The target is protein-L-isoaspartate O-methyltransferase from a Gemmatimonadota bacterium, possibly a single domain of it.

Target sequence: MANRLVEDPAFVSYRRKLIERIANRGVEELDILELFDKVPRHLFIPDGSKARSYEDVALPIGYGQTASQPSLQALYLSLLRPTLDETVLEIGTGCGFLTAILSLTAERVYSVERIRELSKSARKRLDDLSINNVALMVGDGSIGWRRYSPFDVIIVSAASPIVPPALIDQLANGGRMLIPVGSHKKQELILVTKKKGEVVQQVAHPECTFVPLIGEFGWNGNLNQGRRTT

Starting nanobody, numbered sequentially along the chain: QVQLVESGGGLVQAEGSLRLSCLVSGDISSNSFMGWYRQAPGKQREFVARIGGLLGNVYADSVRGRFTISKDNSKKTLYLQMGSLQPEDTAVYYCRLYDDGKYWGQGTQVTVSS

Here is the predicted structure of the unmutated complex.
């Protein structure tokens, strides 16, 4: 008991209502819902938005970035289904909330965040919860993390104009990736699967809104500025 | 720098119990990520259990309710208490420490006879 998380009962009550809302929006897997019950989202949300932590909406976390809508994060887990023997690459650590959830589902999570200040804050929050099966890197997420590739699951929490080829290359056989693709105003959630080297892409959700993936194979990158000679 | 030495394996009858130990040489922080894996003949190495932080320990579905992982920081020892053992639990059991490096123990054989 000495090492248990102590929480304000009001937040526990709000979290249970959020879990009901996630289930009502179509993610009914009890093991997934339990993950959202276990991880105290309010500890990952900046003070200015903390009271809204358990609303099913995206929340600002600073630097023009957001913590994604919880029901969308639950959909990611329902589609990807990491296992305790699998490794996960997360692109867009953000506040660290989804990172913490992933740490309970996988052997190890490798998470890349472009913004140093967000990565540093996420590291602290993960350390405060004694979550140690996570490696964080500050860098260009569109190029992945080749040192630890291949990955069984890749989760991208930022929208890209194309599916980055580096991420496809780093996807293991039997692996799957979920990535928002499209313009800043209109995006689709794409499920990418790889089996025996064959890559299949399909629309998993027709509408989503994420911050842009900035990097070599994302926005403002050489390859994605096909008009970059301009 | 860090060494892991497993012990406690052996031959046991079905429904029996064993306690595995993993002695760690070097510093174990309260945030160290440690766990147990196993590899049965002809199969890939698989996760068994790991020490968690404030969110609790994690177990493979195949062992939940039968195995208990624990750590004694004063003795620098990770334990796996295995109960209700079945022949399917027969494997070499490995201790693992996740740090900046990848550290494995030598393994200890567990054999469960019917």
């Amino acid at each position: 008991m000495a090492n248990r998380l102590v929480e304000d009962p009001a937040f526990v009550s709000y979290r249970r209502k959020l879990i009901e809302r996630i289930a009502n929006r179509g993610v009914e897997e009890l093991d997934i819902l339990e993950l959202f019950d276990k991880v105290p989202r309010h500890l990952f949300i900046p003070d200015g938005s903390k009271a809204r932590s358990y609303e099913d909406v995206a929340l600002p976390i600073g630097y023009g970035q957001t913590a994604s809508q919880p029901s969308l994060q639950a959909l990611y887990l329902s589609l990807l289904r990491p296992t305790l023997d699998e490794t996960v690459l997360e692109i867009g650590t953000g506040c660290g909330f989804l990172t913490a959830i992933l740490s309970l589902t996988a052997e190890r999570v490798y998470s890349v965040e472009r913004i140093r200040e967000l990565s540093k804050s996420a590291r602290k929050r993960l350390d405060d919860l004694s979550i140690n099966n996570v490696a964080l890197m500050v860098g260009d997420g569109s190029i992945g993390w080749r040192r630890y590739s291949p990955f069984d699951v890749i989760i991208v929490s930022a929208a890209s104009p194309i599916v980055p080829p580096a991420l496809i290359d780093q996807l293991a056989n039997g692996g799957r990736m979920l990535i928002p693709v499209g313009s800043h105003k209109k995006q689709e959630l794409i499920l990418v699967t790889k089996k025996k080297g064959e890559v299949v892409q399909q629309v998993a959700h027709p509408e989503c809104t994420f911050v842009p993936l900035i990097g070599e194979f994302g926005w403002n990158g050489n390859l994605n500025q096909g008009r970059r000679t301009t | 720098q860090v060494q892991l030495v497993e012990s406690g394996g052996g031959l046991v009858q079905a429904e029996g119990s064993l306690r595995l130990s993993c002695l760690v040489s070097g510093d174990i922080s309260s945030n160290s990520f440690m766990g147990w894996y196993r590899q049965a003949p002809g199969k890939q190495r698989e996760f068994v259990a790991r020490i968690g932080g404030l969110l609790g320990n994690v177990y493979a579905d195949s062992v939940r309710g039968r195995f208990t992982i624990s750590k004694d920081n004063s003795k620098k020892t990770l334990y796996l208490q295995m109960g209700s053992l079945q022949p399917e639990d027969t494997a070499v059991y490995y201790c693992r420490l996740y740090d900046d490096g990848k550290y494995w123990g030598q393994g200890t054989q567990v054999t469960v006879s019917s």

All structures and binding effects here are computed, and none has been tested experimentally.

## Mutant 1: Leu55

The nanobody substitution p.Leu55Pro gives a large predicted loss of binding. Leu55, in CDR2, rests against the target's Leu104 and Ile131, whereas the proline mutant cannot be placed reliably. Proline probably shortens that hydrophobic reach and constrains the loop.

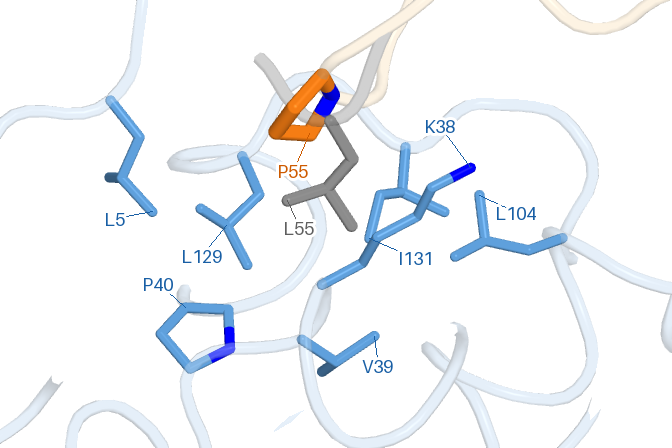
p.Leu55Pro overlaid on the earlier pose near target Leu104 and Ile131, with the old side chain gray, the new one orange and target residues blue. Only one of the repeated predictions is pictured each time, with dashes for its possible hydrogen bonds; the description keeps to bonds found in a majority of the models.

## Mutant 2: Asn31

With p.Asn31Glu, predicted binding is weaker. In CDR1, Asn31 makes a backbone hydrogen bond to target Asn132, and the mutant's pose is uncertain. Glutamate could in principle keep that bond, so its length or charge may be the problem.

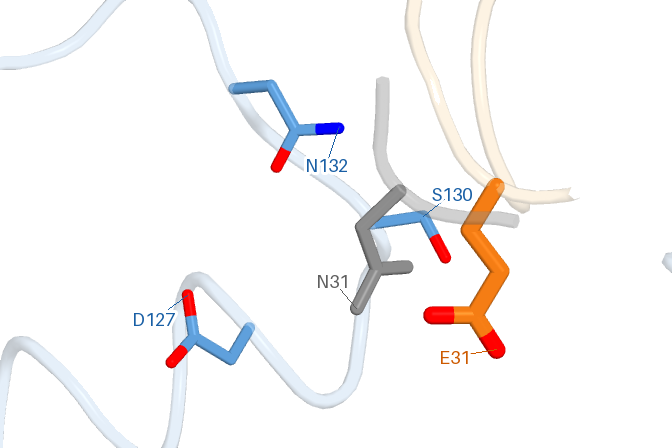
p.Asn31Glu beside target Asp127, Ser130 and Asn132.

## Mutant 3: Ser32 and Leu55

Combining p.Ser32Tyr and p.Leu55Arg sharply decreases predicted affinity. Ser32 only grazes target Asn132, while Leu55 meets target Leu104 and Ile131. No dependable pose emerges. A charge in that hydrophobic patch is a plausible cost, but the two effects cannot be separated.

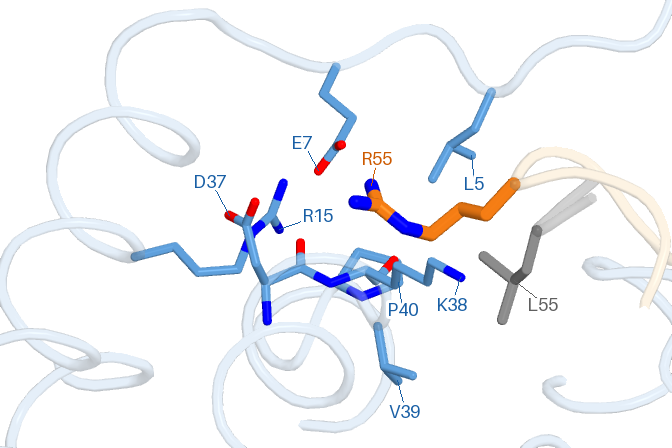
p.Leu55Arg overlaid on the earlier pose near target Lys38, Val39 and Pro40.

## Mutant 4: Arg50

Predicted binding is much weaker with p.Arg50Trp. This CDR2 arginine hydrogen-bonds to the backbone of target Ser103, in a helix, and Ala106, in the following loop. Tryptophan lacks its flexible reach and multiple donors, which may explain why the model finds no convincing placement.

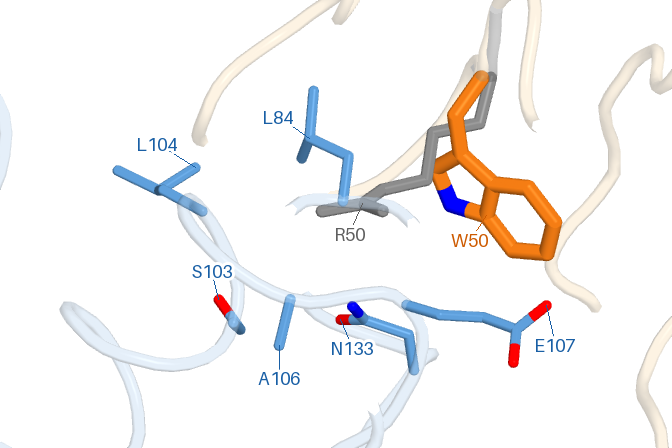
p.Arg50Trp overlaid on the earlier pose near target Ser103 and Ala106.

## Mutant 5: Asn31 and Tyr98

Together, p.Asn31His and p.Tyr98Asp bring a large predicted gain. In CDR3, Tyr98 packs against and hydrogen-bonds to target Glu107; Asp98 instead forms a salt bridge with Arg108 on the adjoining strand. His31 merely brushes target Asn132, losing the backbone bond.

Elsewhere, the nanobody's Phe33 loosens from target Asn132, and its Arg64 approaches the like-charged target Lys38. The salt bridge is an appealing explanation, though this pair alone cannot assign credit. Both substitutions enter the current lead.

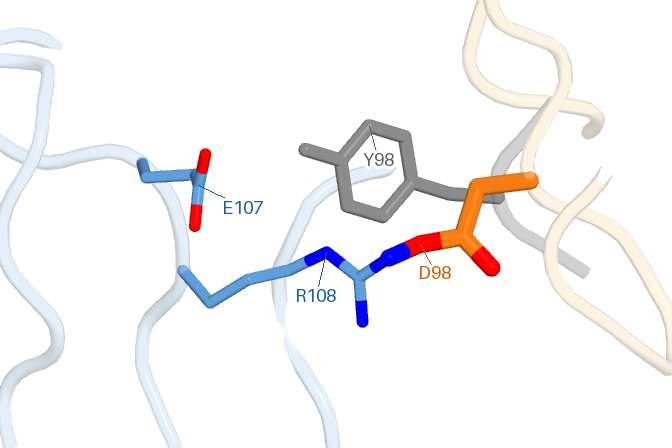
p.Tyr98Asp beside target Glu107 and Arg108.

## Mutant 6: Val58

Predicted affinity decreases steeply with p.Val58Ala. Val58, in CDR2, sits against Leu84 in a target loop. Alanine is probably too short to maintain this hydrophobic contact, and the complex becomes uncertain.

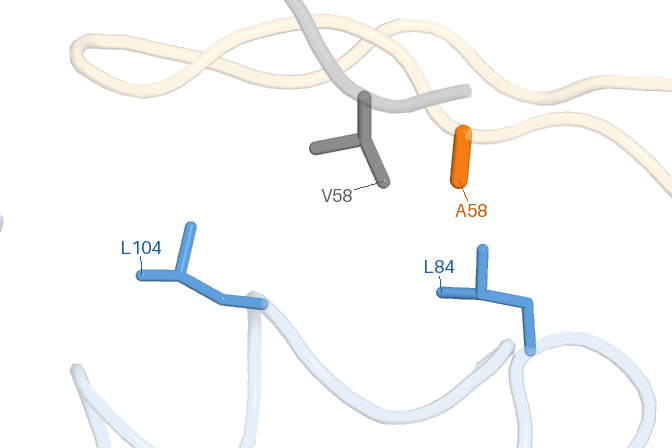
p.Val58Ala beside target Leu84 and Leu104.

## Mutant 7: Leu54

For p.Leu54Phe, the result is a large predicted loss. Leu54, in CDR2, nestles against target Asn3, Leu5 and Leu129, and hydrogen-bonds to Leu129 backbone to backbone. Phenylalanine is also hydrophobic yet yields no trustworthy pose, suggesting that shape matters here.

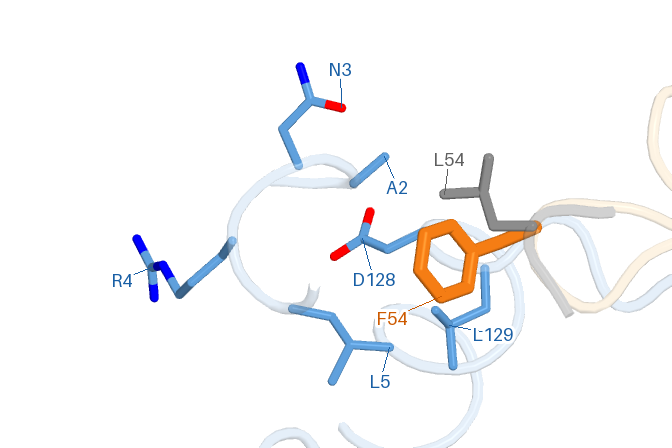
p.Leu54Phe among target Asn3, Leu5 and Leu129.

## Mutant 8: Phe33

Introducing p.Phe33Glu makes predicted binding far weaker. In the current lead, this CDR1 ring only skims target Asn132 and Asn133, and with glutamate the placement is unresolved. Such light contacts do not explain so large an effect.

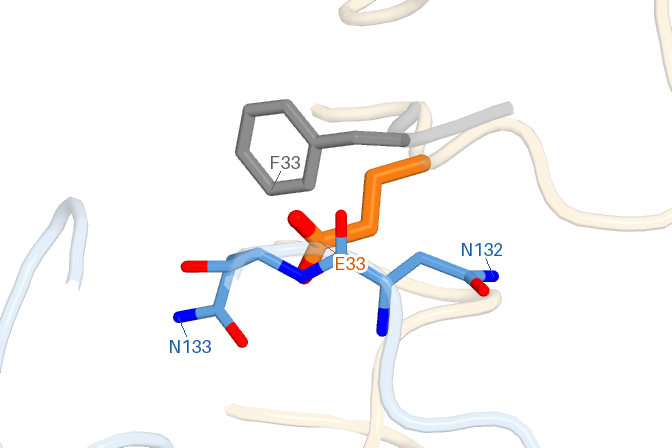
p.Phe33Glu overlaid on the earlier pose near target Asn132 and Asn133.

## Mutant 9: Leu54 and Val58

The pair p.Leu54Tyr and p.Val58Tyr causes a large predicted loss. Aromatic rings replace the aliphatic side chains that meet target Leu129 and Leu84, respectively, and no reliable pose results. Crowding is plausible, but could arise at either position.

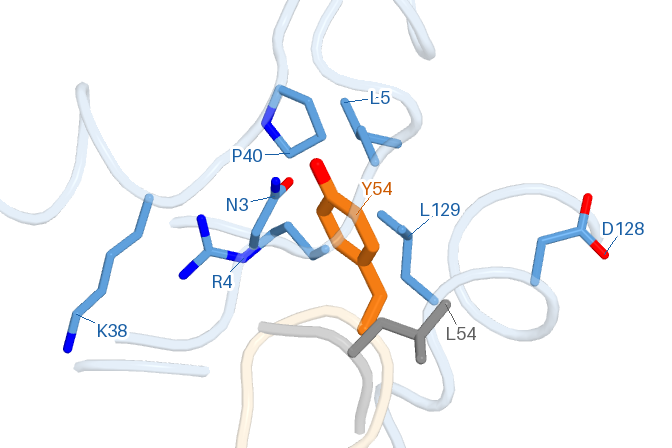
p.Leu54Tyr near target Asn3, Leu5 and Leu129.

## Mutant 10: His31

Reverting with p.His31Asn leaves predicted affinity essentially unchanged. Histidine grazes target Asn132, while asparagine lightly touches Ser130, Ile131 and Asn132. Because this mutant differs from the start only by p.Tyr98Asp, that substitution appears to account for mutant 5's gain. The current lead keeps His31.

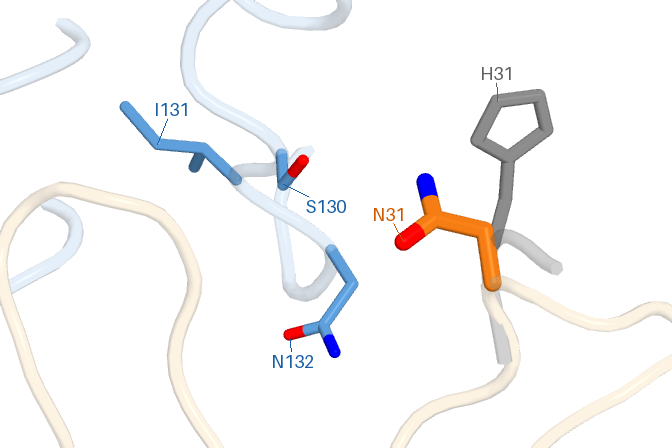
p.His31Asn beside target Ser130, Ile131 and Asn132.

## Mutant 11: Ser32

With p.Ser32Pro, predicted binding is stronger. Serine has only marginal contact with target Asn132, whereas proline makes a backbone hydrogen bond to it, necessarily through its carbonyl. The nanobody's Leu55 also gains contact with target Val39. Proline may hold CDR1 in a suitable shape, and it joins the current lead.

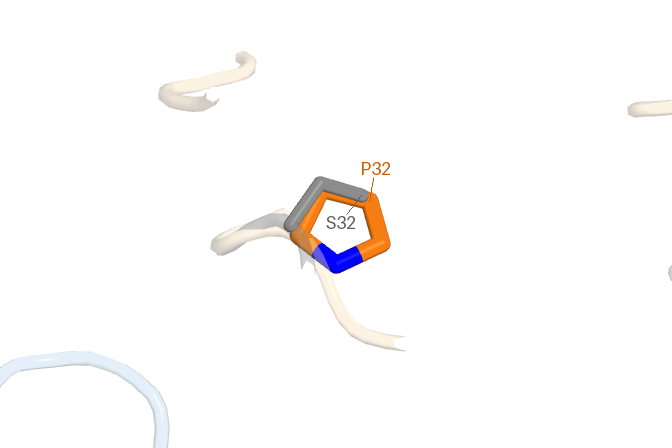
p.Ser32Pro, with no target residue close enough to be drawn.

## Mutant 12: Arg50

A large predicted loss follows p.Arg50Asp. Arginine's hydrogen bonds to the backbone of target Ser103 and Ala106 give way to an uncertain pose. Short, acidic aspartate cannot donate to those carbonyls, so this result and tryptophan's both suggest a need for a long donor.

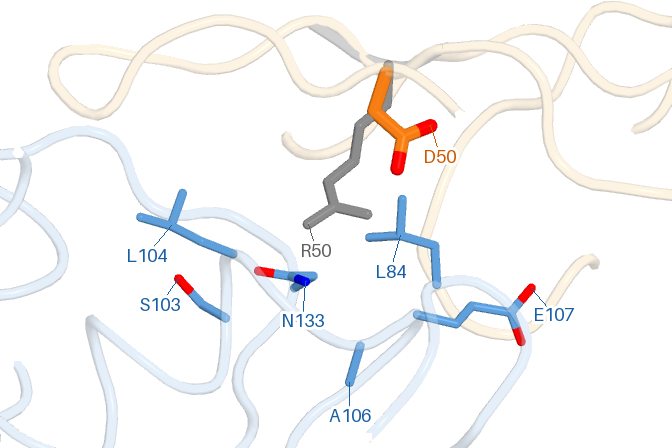
p.Arg50Asp overlaid on the earlier pose near target Ser103 and Ala106.

## Mutant 13: Leu54

Predicted affinity decreases greatly with p.Leu54Asn. Leucine contacts target Asn3, Leu5 and Leu129, but the asparagine mutant cannot be positioned with confidence. The two are similar in size, so the site seems to require hydrophobicity as well as shape.

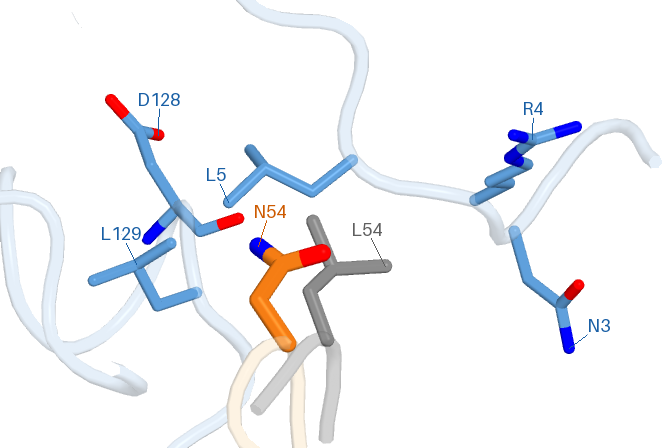
p.Leu54Asn overlaid on the earlier pose near target Asn3, Leu5 and Leu129.

## Mutant 14: His31

Made alongside Pro32, p.His31Asn increases predicted affinity. Histidine just brushes target Ser130 and Asn132; asparagine hydrogen-bonds to the Ser130 backbone and makes a backbone bond to Asn132. The nanobody's Ile51 also gains a backbone bond to target Asn132, while its Tyr37 loses a hydrogen bond to target Glu107.

The same substitution is neutral alongside Ser32, so proline may position Asn31 to make these bonds. This mutant becomes the current lead.

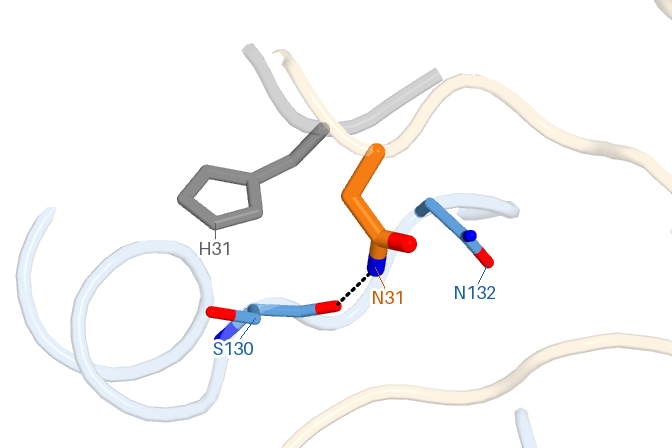
p.His31Asn beside target Ser130 and Asn132.

## Mutant 15: Phe33

With p.Phe33Gly, predicted binding is much weaker. Phe33 now lies against target Glu107 and Asn133, whereas glycine only grazes target Leu30 in a shifted pose. The nanobody's Ile51 loses its bond to target Asn132, and its Leu54 leaves target Asn3. Taken with the glutamate result, this suggests that the ring helps seat the nanobody.

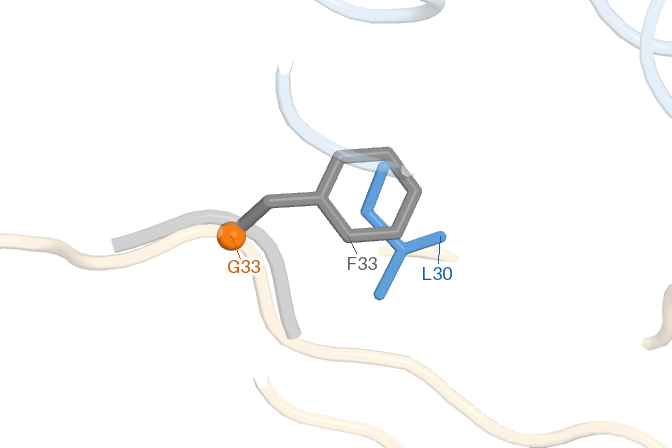
p.Phe33Gly near target Leu30, with the previous nanobody overlaid on the new pose.

## Mutant 16: Leu54

The substitution p.Leu54Trp produces a large predicted loss. Tryptophan keeps leucine's packing and backbone bond with target Leu129, and trades Asn3 for Leu5 and Pro40. The nanobody's Leu55 gains target Ile131, and its Arg64 moves away from target Lys38. These contacts do not explain the loss, though a poor fit for the ring would agree with the other aromatic mutants.

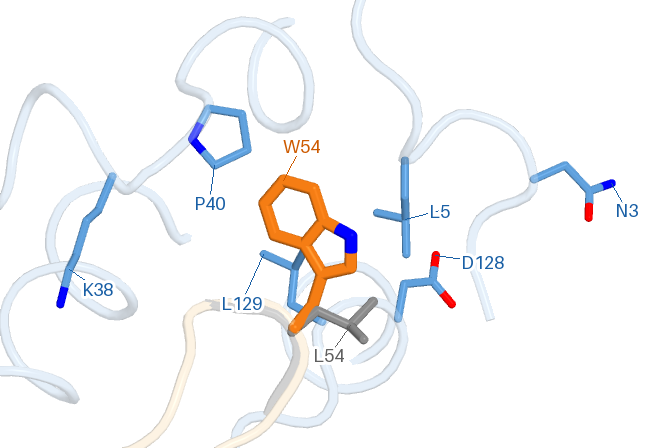
p.Leu54Trp among target Asn3, Leu5, Pro40 and Leu129.

## The final design

Mutant 14 is the best overall, with a confidently modeled interface and much stronger predicted binding than the start. It carries p.Ser32Pro and p.Tyr98Asp, with Asn31 restored.

Final sequence: QVQLVESGGGLVQAEGSLRLSCLVSGDISSNPFMGWYRQAPGKQREFVARIGGLLGNVYADSVRGRFTISKDNSKKTLYLQMGSLQPEDTAVYYCRLDDDGKYWGQGTQVTVSS

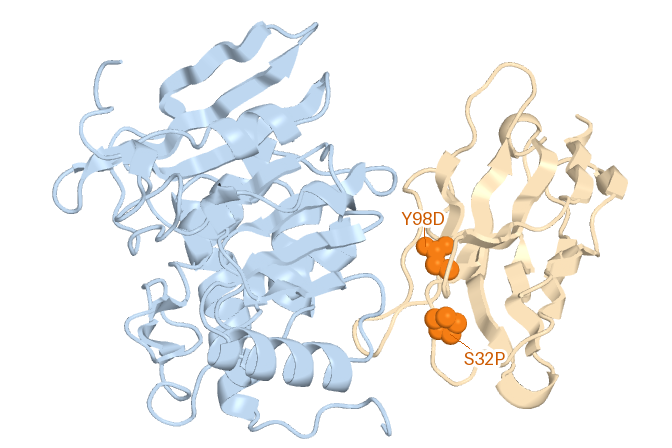
The final complex, with the target pale blue, the nanobody pale orange and side chains that differ from the start as orange spheres.

## What this target wants

The predictions favor aliphatic side chains in CDR2: Leu54 against target Leu129, Leu55 against target Leu104, and Val58 against target Leu84, which framework Phe47 also contacts. Beside them, Arg50 supplies a long donor for the backbone of target Ser103 and Ala106.

In CDR1, they favor Asn31 paired with Pro32 to hydrogen-bond with the target's Ser130 to Asn132 loop, and the Phe33 ring against target Glu107 and Asn133. In CDR3, they favor complementary charges, with Asp98 facing target Arg108. Arg96 and Lys102 form salt bridges with target Glu107, although neither is varied here.

The predictions argue against aromatic rings or asparagine at nanobody position 54, proline at 55, a shorter side chain at 58, glutamate at 31, and giving up Arg50 or Phe33.